A helical surface that mixes charged and polar side chains with leucines and small alanines poses a double problem: a binder has to cover the nonpolar parts without stranding the polar groups away from water. Here that surface belongs to a bacterial Zeta toxin, possibly a single domain of it, and the binder is a nanobody. All structures and binding effects below are computed, and none is measured.

Target sequence: MQAVLFIGLQASGKSSFYKDRFFSTHVRINLDQLRTRHREQKLLSVCLETDLPFVIDNTNPTRRIRSAYIAAARAARYSVIGYYFQSRVEQCLTRNRLRPKPVPDVGILSTARTLERPAFDEGFDALRYVRLTDSGFIDEEWCDAVQ

Starting nanobody: QVQLVESGGGLVQAGGSLRLSCAVSGRPVSRYNMGWFRQAPGKEREFVAGIRLDDGATYVADSAKGRFTISRDNAKNSVYLQMDSLKPEDTALYYCAAALLVFDDEPWLAEDYDYWGQGTQVTVSS

Predicted complex (target, then binder):
């Protein structure tokens, strides 16, 4: 089973990428939609106990936050796949202001200050780099030089 | 289904020690963040101590710091609470609990724990 973690700033394309690639195959676990960590834990529990593949569609900015999901998934013998979304602050601020329900700019700036690049030593079995372009998403192999 | 059964409670004099055990069955204890909570009569359930799944870090409530120690034994599928220097205010029903997710800054939130034991009574006499 796959546990997919999205990593990136608000408005970096995470939820649109979920709809494009995972809508038919993976349960979406999104804290903004669920509103509480209690509901998040309940939905995650159902997935892990019934062998459902899922996507953690959150910003997941730090190793500490990611380690909680990774530990739970690995303990259940899931493959852990990370998708890092290109998180250029100015691009994310611009996209956010055009959304129907934008978040405050300070939220994006705060996340950007704490955002840590993912690494395989966190327990990822695979890492991917995702960029949103005018013609859609580009999904490519992770390398340390990507931004 | 994961099941949690506490044991080791009892009557002890102030300054004494007890070791509580939480036997986990149905699933490996290694799948969960484990916590101890307690509830005194007429009071809200409160966090006592927890141990994280991912790095084994422990958290102890200020009221128990330096006196209580949580530990986990994966081979015995069990979690323990060593309680030293017991005080009458430690008198409570003690619950073991399990959670899939616990974040460092909120390990004390009882709502994050999905699975609960029935509790074991600890009574500390003066």
């Amino acid at each position: 089973m796959q546990a997919v973690l999205f990593i990136g700033l608000q408005a970096s394309g995470k939820s649109s990428f979920y709809k494009d690639r995972f809508f038919s195959t993976h349960v979406r676990i999104n804290l903004d939609q669920l509103r509480t960590r209690h509901r998040e834990q309940k939905l995650l529990s159902v997935c892990l106990e019934t062998d459902l593949p899922f996507v953690i569609d959150n910003t997941n900015p730090t190793r500490r936050i990611r380690s909680a999901y990774i530990a739970a998934a690995r303990a259940a013998r899931y493959s852990v796949i990370g998708y890092y979304f290109q998180s250029r602050v100015e691009q994310c601020l611009t996209r956010n202001r055009l959304r129907p329900k934008p978040v405050p700019d300070v939220g994006i700036l705060s996340t950007a200050r704490t955002l840590e690049r993912p690494a395989f030593d966190e327990g990822f079995d695979a890492l991917r780099y995702v960029r949103l372009t005018d013609s859609g998403f580009i999904d490519e192999e992770w390398c340390d030089a990507v931004q | 289904q994961v099941q949690l059964v506490e044991s080791g409670g009892g009557l002890v004099q102030a300054g004494g020690s007890l070791r509580l055990s939480c036997a986990v069955s149905g699933r490996p204890v290694s799948r969960y963040n484990m916590g101890w909570f307690r509830q005194a009569p007429g009071k809200e359930r409160e966090f006592v101590a927890g141990i994280r799944l991912d790095d084994g870090a422990t958290y102890v409530a200020d009221s128990a710091k330096g006196r209580f120690t949580i530990s986990r034994d994966n081979a015995k599928n069990s979690v323990y609470l060593q309680m030293d220097s017991l005080k009458p205010e430690d008198t409570a029903l003690y619950y073991c609990a399990a959670a899939l997710l616990v974040f460092d800054d909120e390990p004390w939130l009882a709502e994050d724990y999905d699975y609960w034991g029935q509790g074991t009574q600890v009574t500390v006499s003066s």

Residues are numbered sequentially along each chain, with no antibody scheme. Each step makes a replacement in the working design, the best nanobody so far. At the outset this is the starting sequence, which cannot be placed on the target with confidence.

Step 1 is L53W, in the binder's CDR2 loop, where the leucine has no contacts that can be assigned. Computed binding goes down. The tryptophan variant also lacks a reliable pose, so there is no structural account of the loss, and L53 stays.

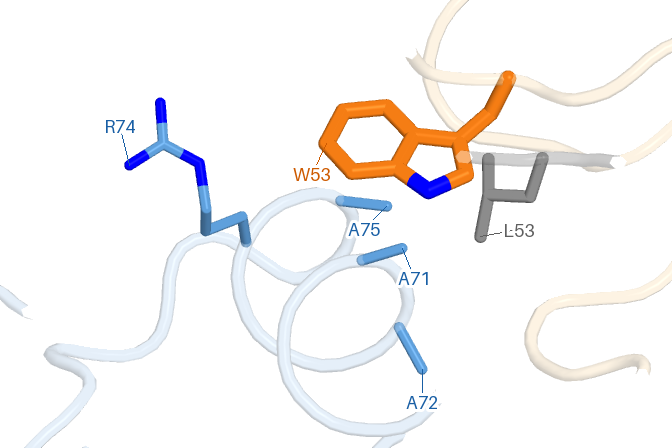
Binder L53W near target A71, A72, R74 and A75, with the old side chain in gray, the new one in orange and target residues in blue. Only one of the repeated predictions is pictured each time, with dashes for its possible hydrogen bonds; a bond that most other predictions lack is treated as absent in the text.

Step 2, D104I, trades a CDR3 aspartate with no known partners for a branched hydrocarbon. Predicted binding is about the same. The placement remains uncertain without this charge, and the replacement is not kept.

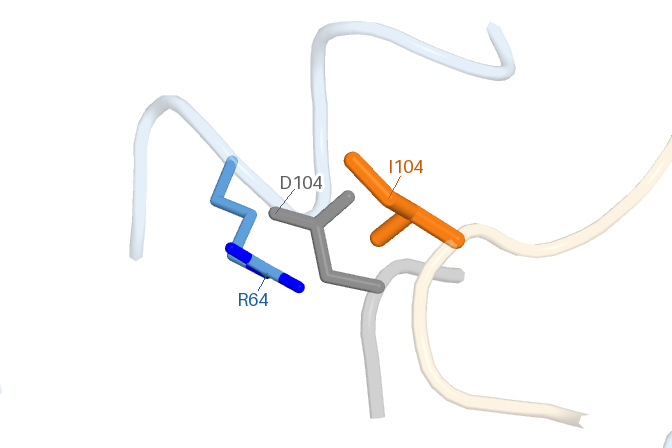
Binder D104I beside target R64.

Step 3 tries R52W in CDR2, swapping a cation whose contacts are unresolved for a large aromatic ring. The variant is a poorer predicted binder. It has no dependable pose from which to read a cause, and R52 remains.

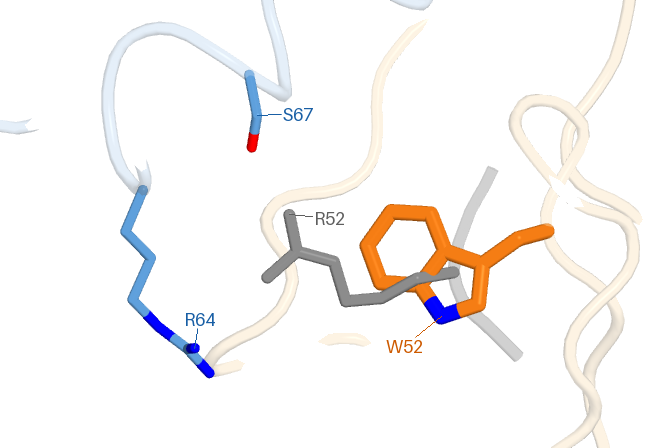
Binder R52W with target R64 and S67.

Step 4 makes D54T in the same loop, where the aspartate likewise has no established contact. Computed binding hardly moves. A neutral hydroxyl side chain leaves the interface as undefined as before, so the working design keeps D54.

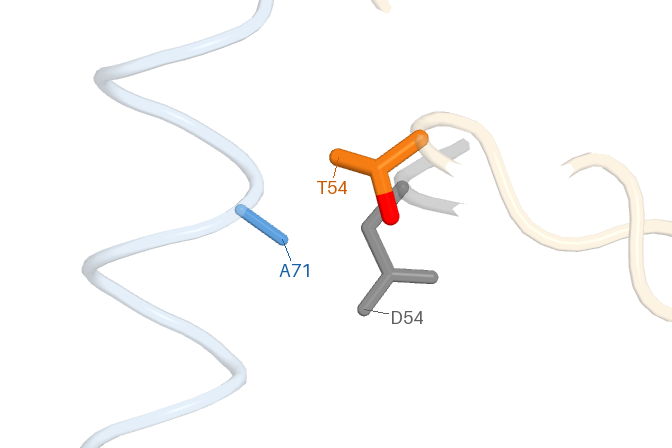
Binder D54T near target A71, with the old binder laid onto the new pose.

Step 5 returns to the still unplaced binder leucine with L53F. Computed binding falls, and the pose stays doubtful. Phenylalanine and tryptophan both trail leucine, which suggests that aromatic bulk is unwelcome here, though no contacts confirm it. Leucine is retained.

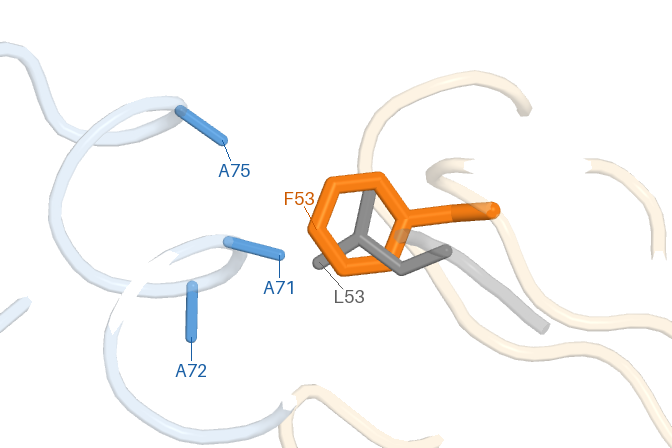
Binder L53F with target A71, A72 and A75.

Step 6 is D114I, at a CDR3 aspartate with no assignable partner. The result is a far better predicted binder and becomes the working design. The nanobody now has a credible pose, with its I114 resting against target K42. Lysine might seem to call for an acid, but its charge sits at the end of a hydrocarbon stem. Isoleucine plausibly covers that stem while avoiding the cost of stripping water from a carboxylate.

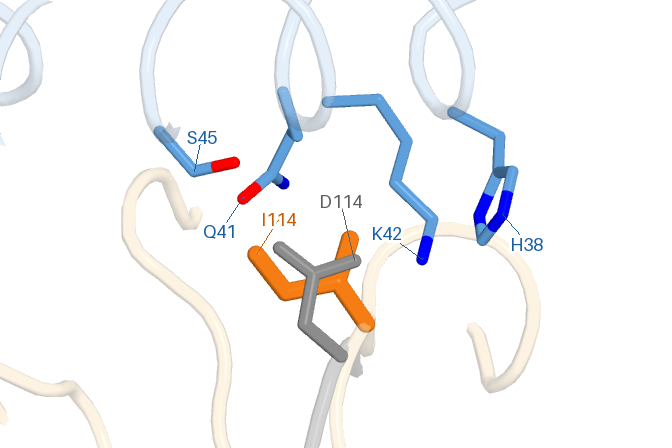
Binder D114I among target H38, Q41, K42 and S45.

Step 7 tries D112T in CDR3, where the aspartate has a backbone hydrogen bond with target Q41. Predicted binding is essentially unchanged. Threonine keeps that bond, as is reasonable for an interaction made through the main chain. D112 stays.

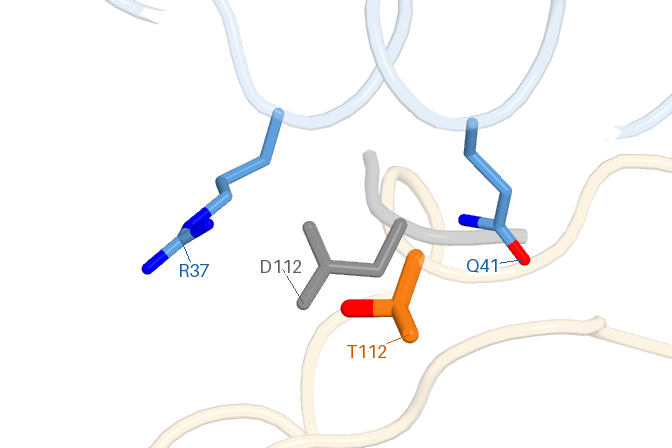
Binder D112T with target R37 and Q41.

Step 8 moves to CDR1 with R27F. The arginine lies against target E49 and hydrogen-bonds to its backbone. Computed binding holds about level. Phenylalanine only grazes E49; elsewhere, binder I114 gains a backbone hydrogen bond with target K42 while binder E111 loses its own with target H38. These shifts may offset one another, or the arginine may contribute little. The replacement is set aside.

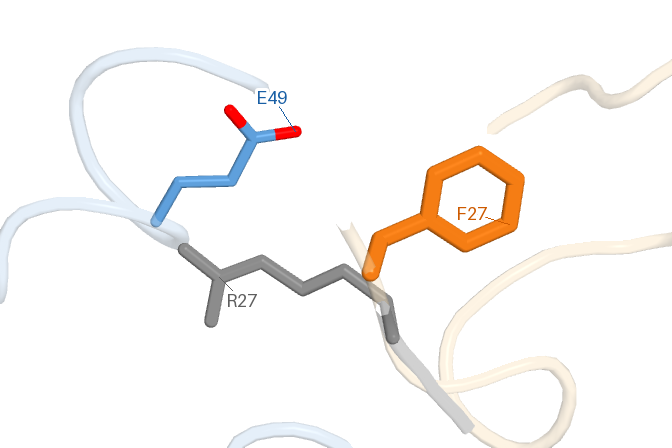
Binder R27F beside target E49.

Step 9, Y113F, removes the hydroxyl from a CDR3 tyrosine that only brushes target H38. Computed binding goes up, and F113 joins I114 in the working design. The new ring is just as marginal at H38, but binder D104 gains a backbone hydrogen bond with target R64, and binder E106 forms salt bridges with target R37 and R64. The benefit is probably indirect, through the way CDR3 settles on the helices.

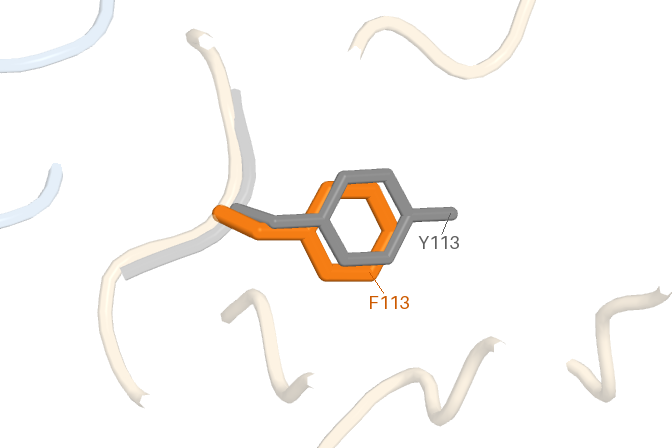
Binder Y113F, with no target residue near enough to be drawn.

Step 10 is V102G, deleting a CDR3 side chain that makes only glancing contact with target A68. The variant is a much poorer predicted binder. Glycine still skims A68, and binder I114 gains a backbone hydrogen bond with target K42, but binder F103 leaves target Y69 and binder E106 loses its salt bridge to target R37. Valine restricts the backbone far more than glycine does, so it likely holds its neighbors in position. V102 is kept.

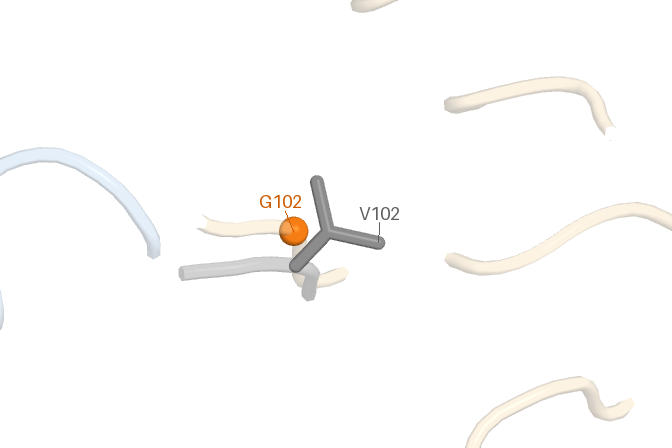
Binder V102G, with no target residue within drawing distance.

Step 11 makes L101F in CDR3. The leucine nestles among target Q41, L44, A68 and Y69 and has a backbone hydrogen bond with Q41. Computed binding drops sharply. Phenylalanine keeps these contacts and adds target E40, but binder F103 shifts from target R37, I65 and Y69 onto R64. New contacts from binder R31 to the target A75 backbone and from binder D105 to target R64 do not compensate. The ring appears to fit only by displacing its neighbor, and L101 stays.

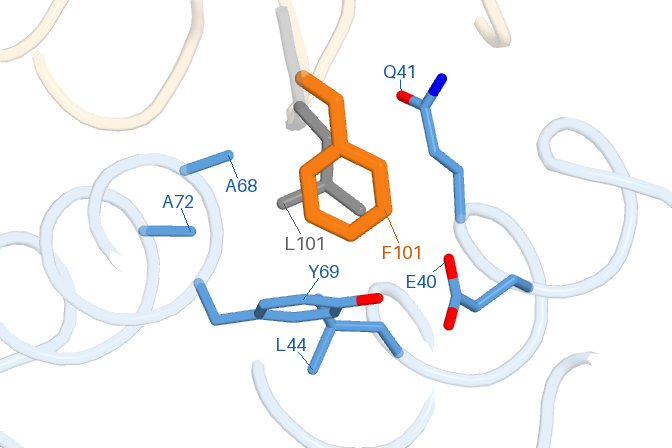
Binder L101F among target E40, Q41, L44, A68, Y69 and A72.

Step 12 repeats L53W, now in a design whose leucine sits against target A71. Computed binding goes down steeply. Tryptophan spans target A71 and A75, and binder Y115 gains a hydrogen bond to target S45. However, binder D54 parts from target A71, binder F103 from target Y69, and binder E106 from its salt bridge with target R37. A large ring on these alanines may prop the binder out of place, which would also fit the earlier aromatic replacements here. L53 remains.

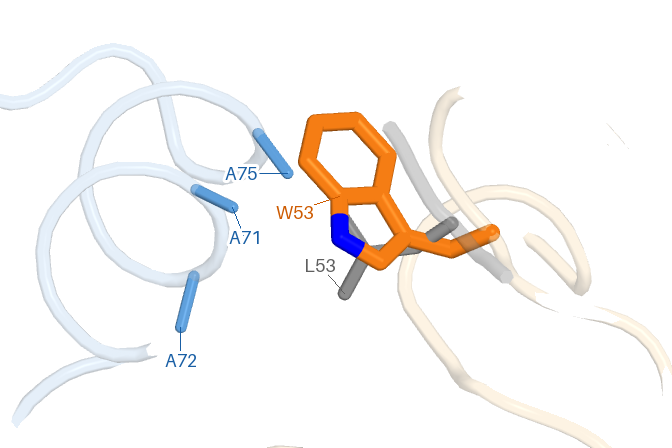
Binder L53W against target A71, A72 and A75.

Step 13, A99M, lengthens a CDR3 residue that scarcely reaches target Q41. This is a better predicted binder, and M99 is carried forward with F113 and I114. Methionine has equally faint contact with Q41, while binder F113 gains a backbone hydrogen bond with target H38. The longer, flexible side chain may support the loop from within, although its own target contacts do not explain the gain.

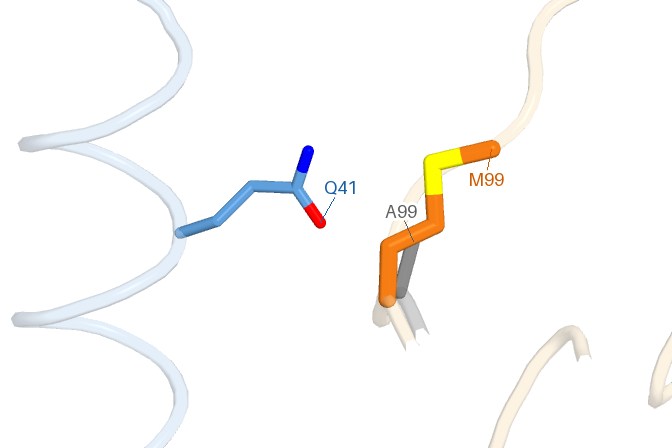
Binder A99M near target Q41.

Step 14 tries I114Y, where the binder's isoleucine now lies against target Q41 and K42. The variant is a far poorer predicted binder. Tyrosine touches the same residues and also target S45, and binder R27 gains a hydrogen bond to the target E49 backbone, but the bond between binder F113 and target H38 disappears. With aspartate and tyrosine both well behind, this position seems to need a compact nonpolar side chain. I114 is retained.

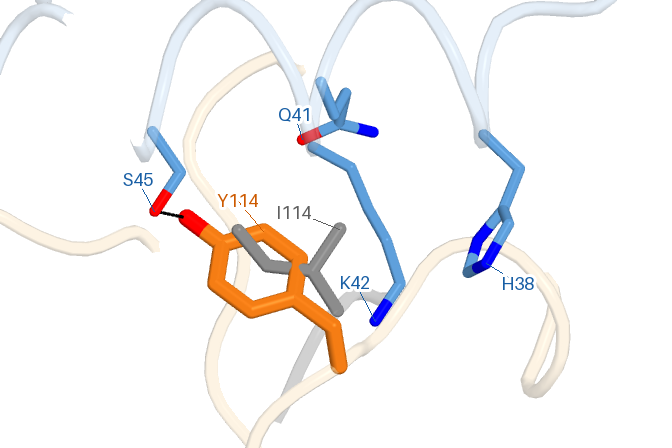
Binder I114Y among target H38, Q41, K42 and S45.

Step 15 is D104E. The binder's aspartate leans on target R64 and has a backbone hydrogen bond with it. Computed binding shows little change. Glutamate preserves this arrangement, and binder R27 picks up a hydrogen bond to the target E49 backbone. Isoleucine also made little difference here, albeit without a trustworthy pose, so the side chain's identity may be secondary. D104 stays.

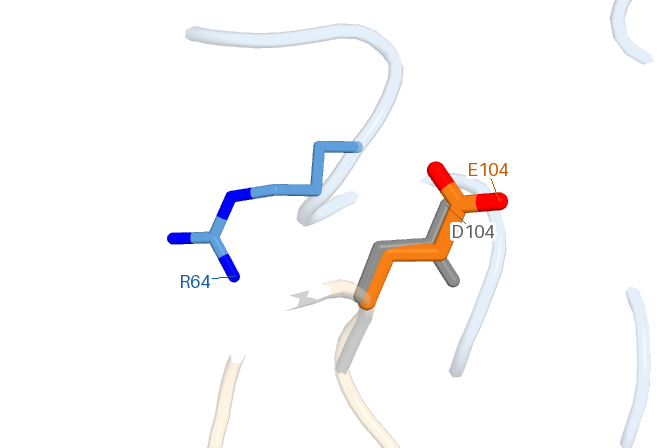
Binder D104E beside target R64.

Step 16, Y115F, takes the hydroxyl from a CDR3 tyrosine that hydrogen-bonds to target E49. Predicted binding stays roughly where it was. Phenylalanine makes only light contact with target S45 and E49, and binder Y32 also loses its bond to E49. Meanwhile, binder R27 bonds to the E49 backbone and binder I114 gains a backbone bond with target K42. These may compensate, or the tyrosine bonds may be worth little in competition with water. Y115 is kept.

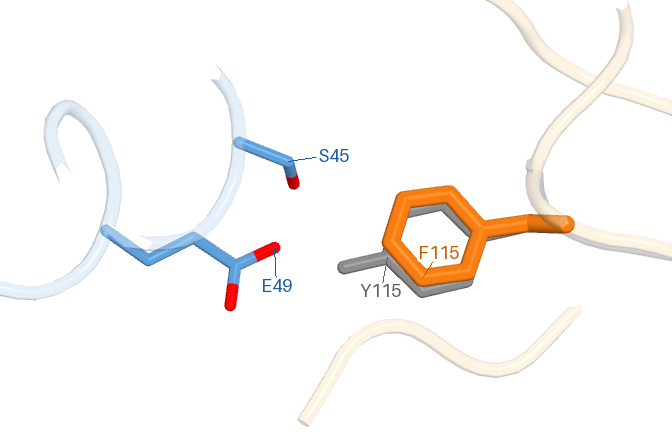
Binder Y115F with target S45 and E49.

Step 17 makes F103L in CDR3, where the ring contacts target R37, I65, A68 and Y69. Computed binding goes down. Leucine keeps target I65 and meets R64, but gives up R37, A68 and Y69. The broad face of phenylalanine probably bridges this patch in a way the smaller, branched side chain cannot, and F103 remains.

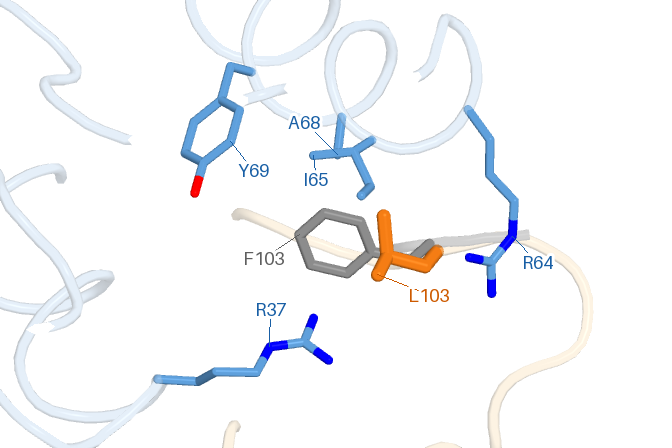
Binder F103L among target R37, R64, I65, A68 and Y69.

Step 18, E106D, shortens a CDR3 acid that at this stage forms a salt bridge with target R64. The variant is a comparable predicted binder. Aspartate maintains the bridge, and binder R27 gains a hydrogen bond to the target E49 backbone. The flexible target arginine can presumably meet an acid of either length. The working design keeps E106.

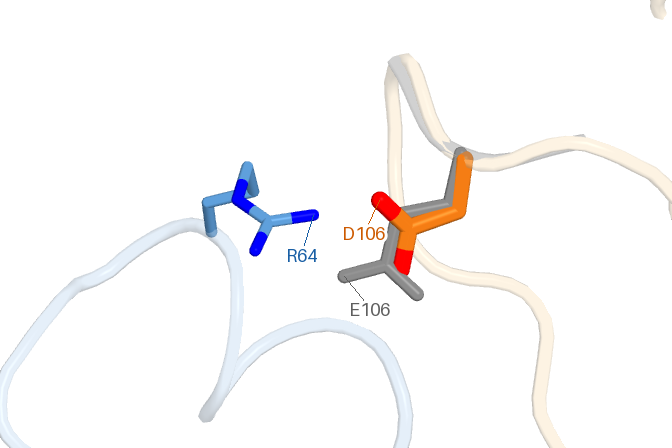
Binder E106D beside target R64.

The best design overall is the one from step 13, carrying A99M, Y113F and D114I. It is a far better predicted binder than the starting nanobody, and its interface is modelled with confidence.

Final sequence: QVQLVESGGGLVQAGGSLRLSCAVSGRPVSRYNMGWFRQAPGKEREFVAGIRLDDGATYVADSAKGRFTISRDNAKNSVYLQMDSLKPEDTALYYCAAMLLVFDDEPWLAEDFIYWGQGTQVTVSS

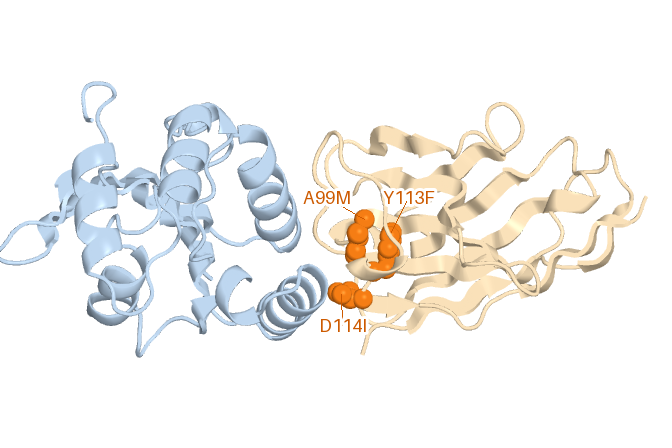
The whole final complex, with the target in pale blue, the binder in pale orange and the side chains that differ from the start as orange spheres.

The predictions favor an interface carried by CDR3, with nonpolar side chains of closely matched size. Binder position 101 suits leucine, set among target Q41, L44, A68 and Y69. Position 103 suits an aromatic ring across target R37, I65, A68 and Y69, and position 114 suits isoleucine against target Q41 and K42. Binder L100, never varied, covers target L44, S45 and L48. Backbone hydrogen bonds tie the loop to target H38, Q41 and R64. Binder M99, V102 and F113 are favored although their side chains hardly meet the target, probably because they shape the loop.

The polar contacts look more forgiving. Either acid at binder position 104 or 106 serves beside target R64, and binder R27 or Y115, near target E49, can each become phenylalanine with little predicted effect. What the predictions disfavor is aromatic bulk at binder positions 53, 101 and 114, aspartate at 114, glycine at 102 and leucine at 103; tryptophan at 52 also fares poorly, though only tried without a reliable pose. On this target, a larger side chain that reaches extra residues is expected to weaken binding when it disturbs the contacts CDR3 already makes.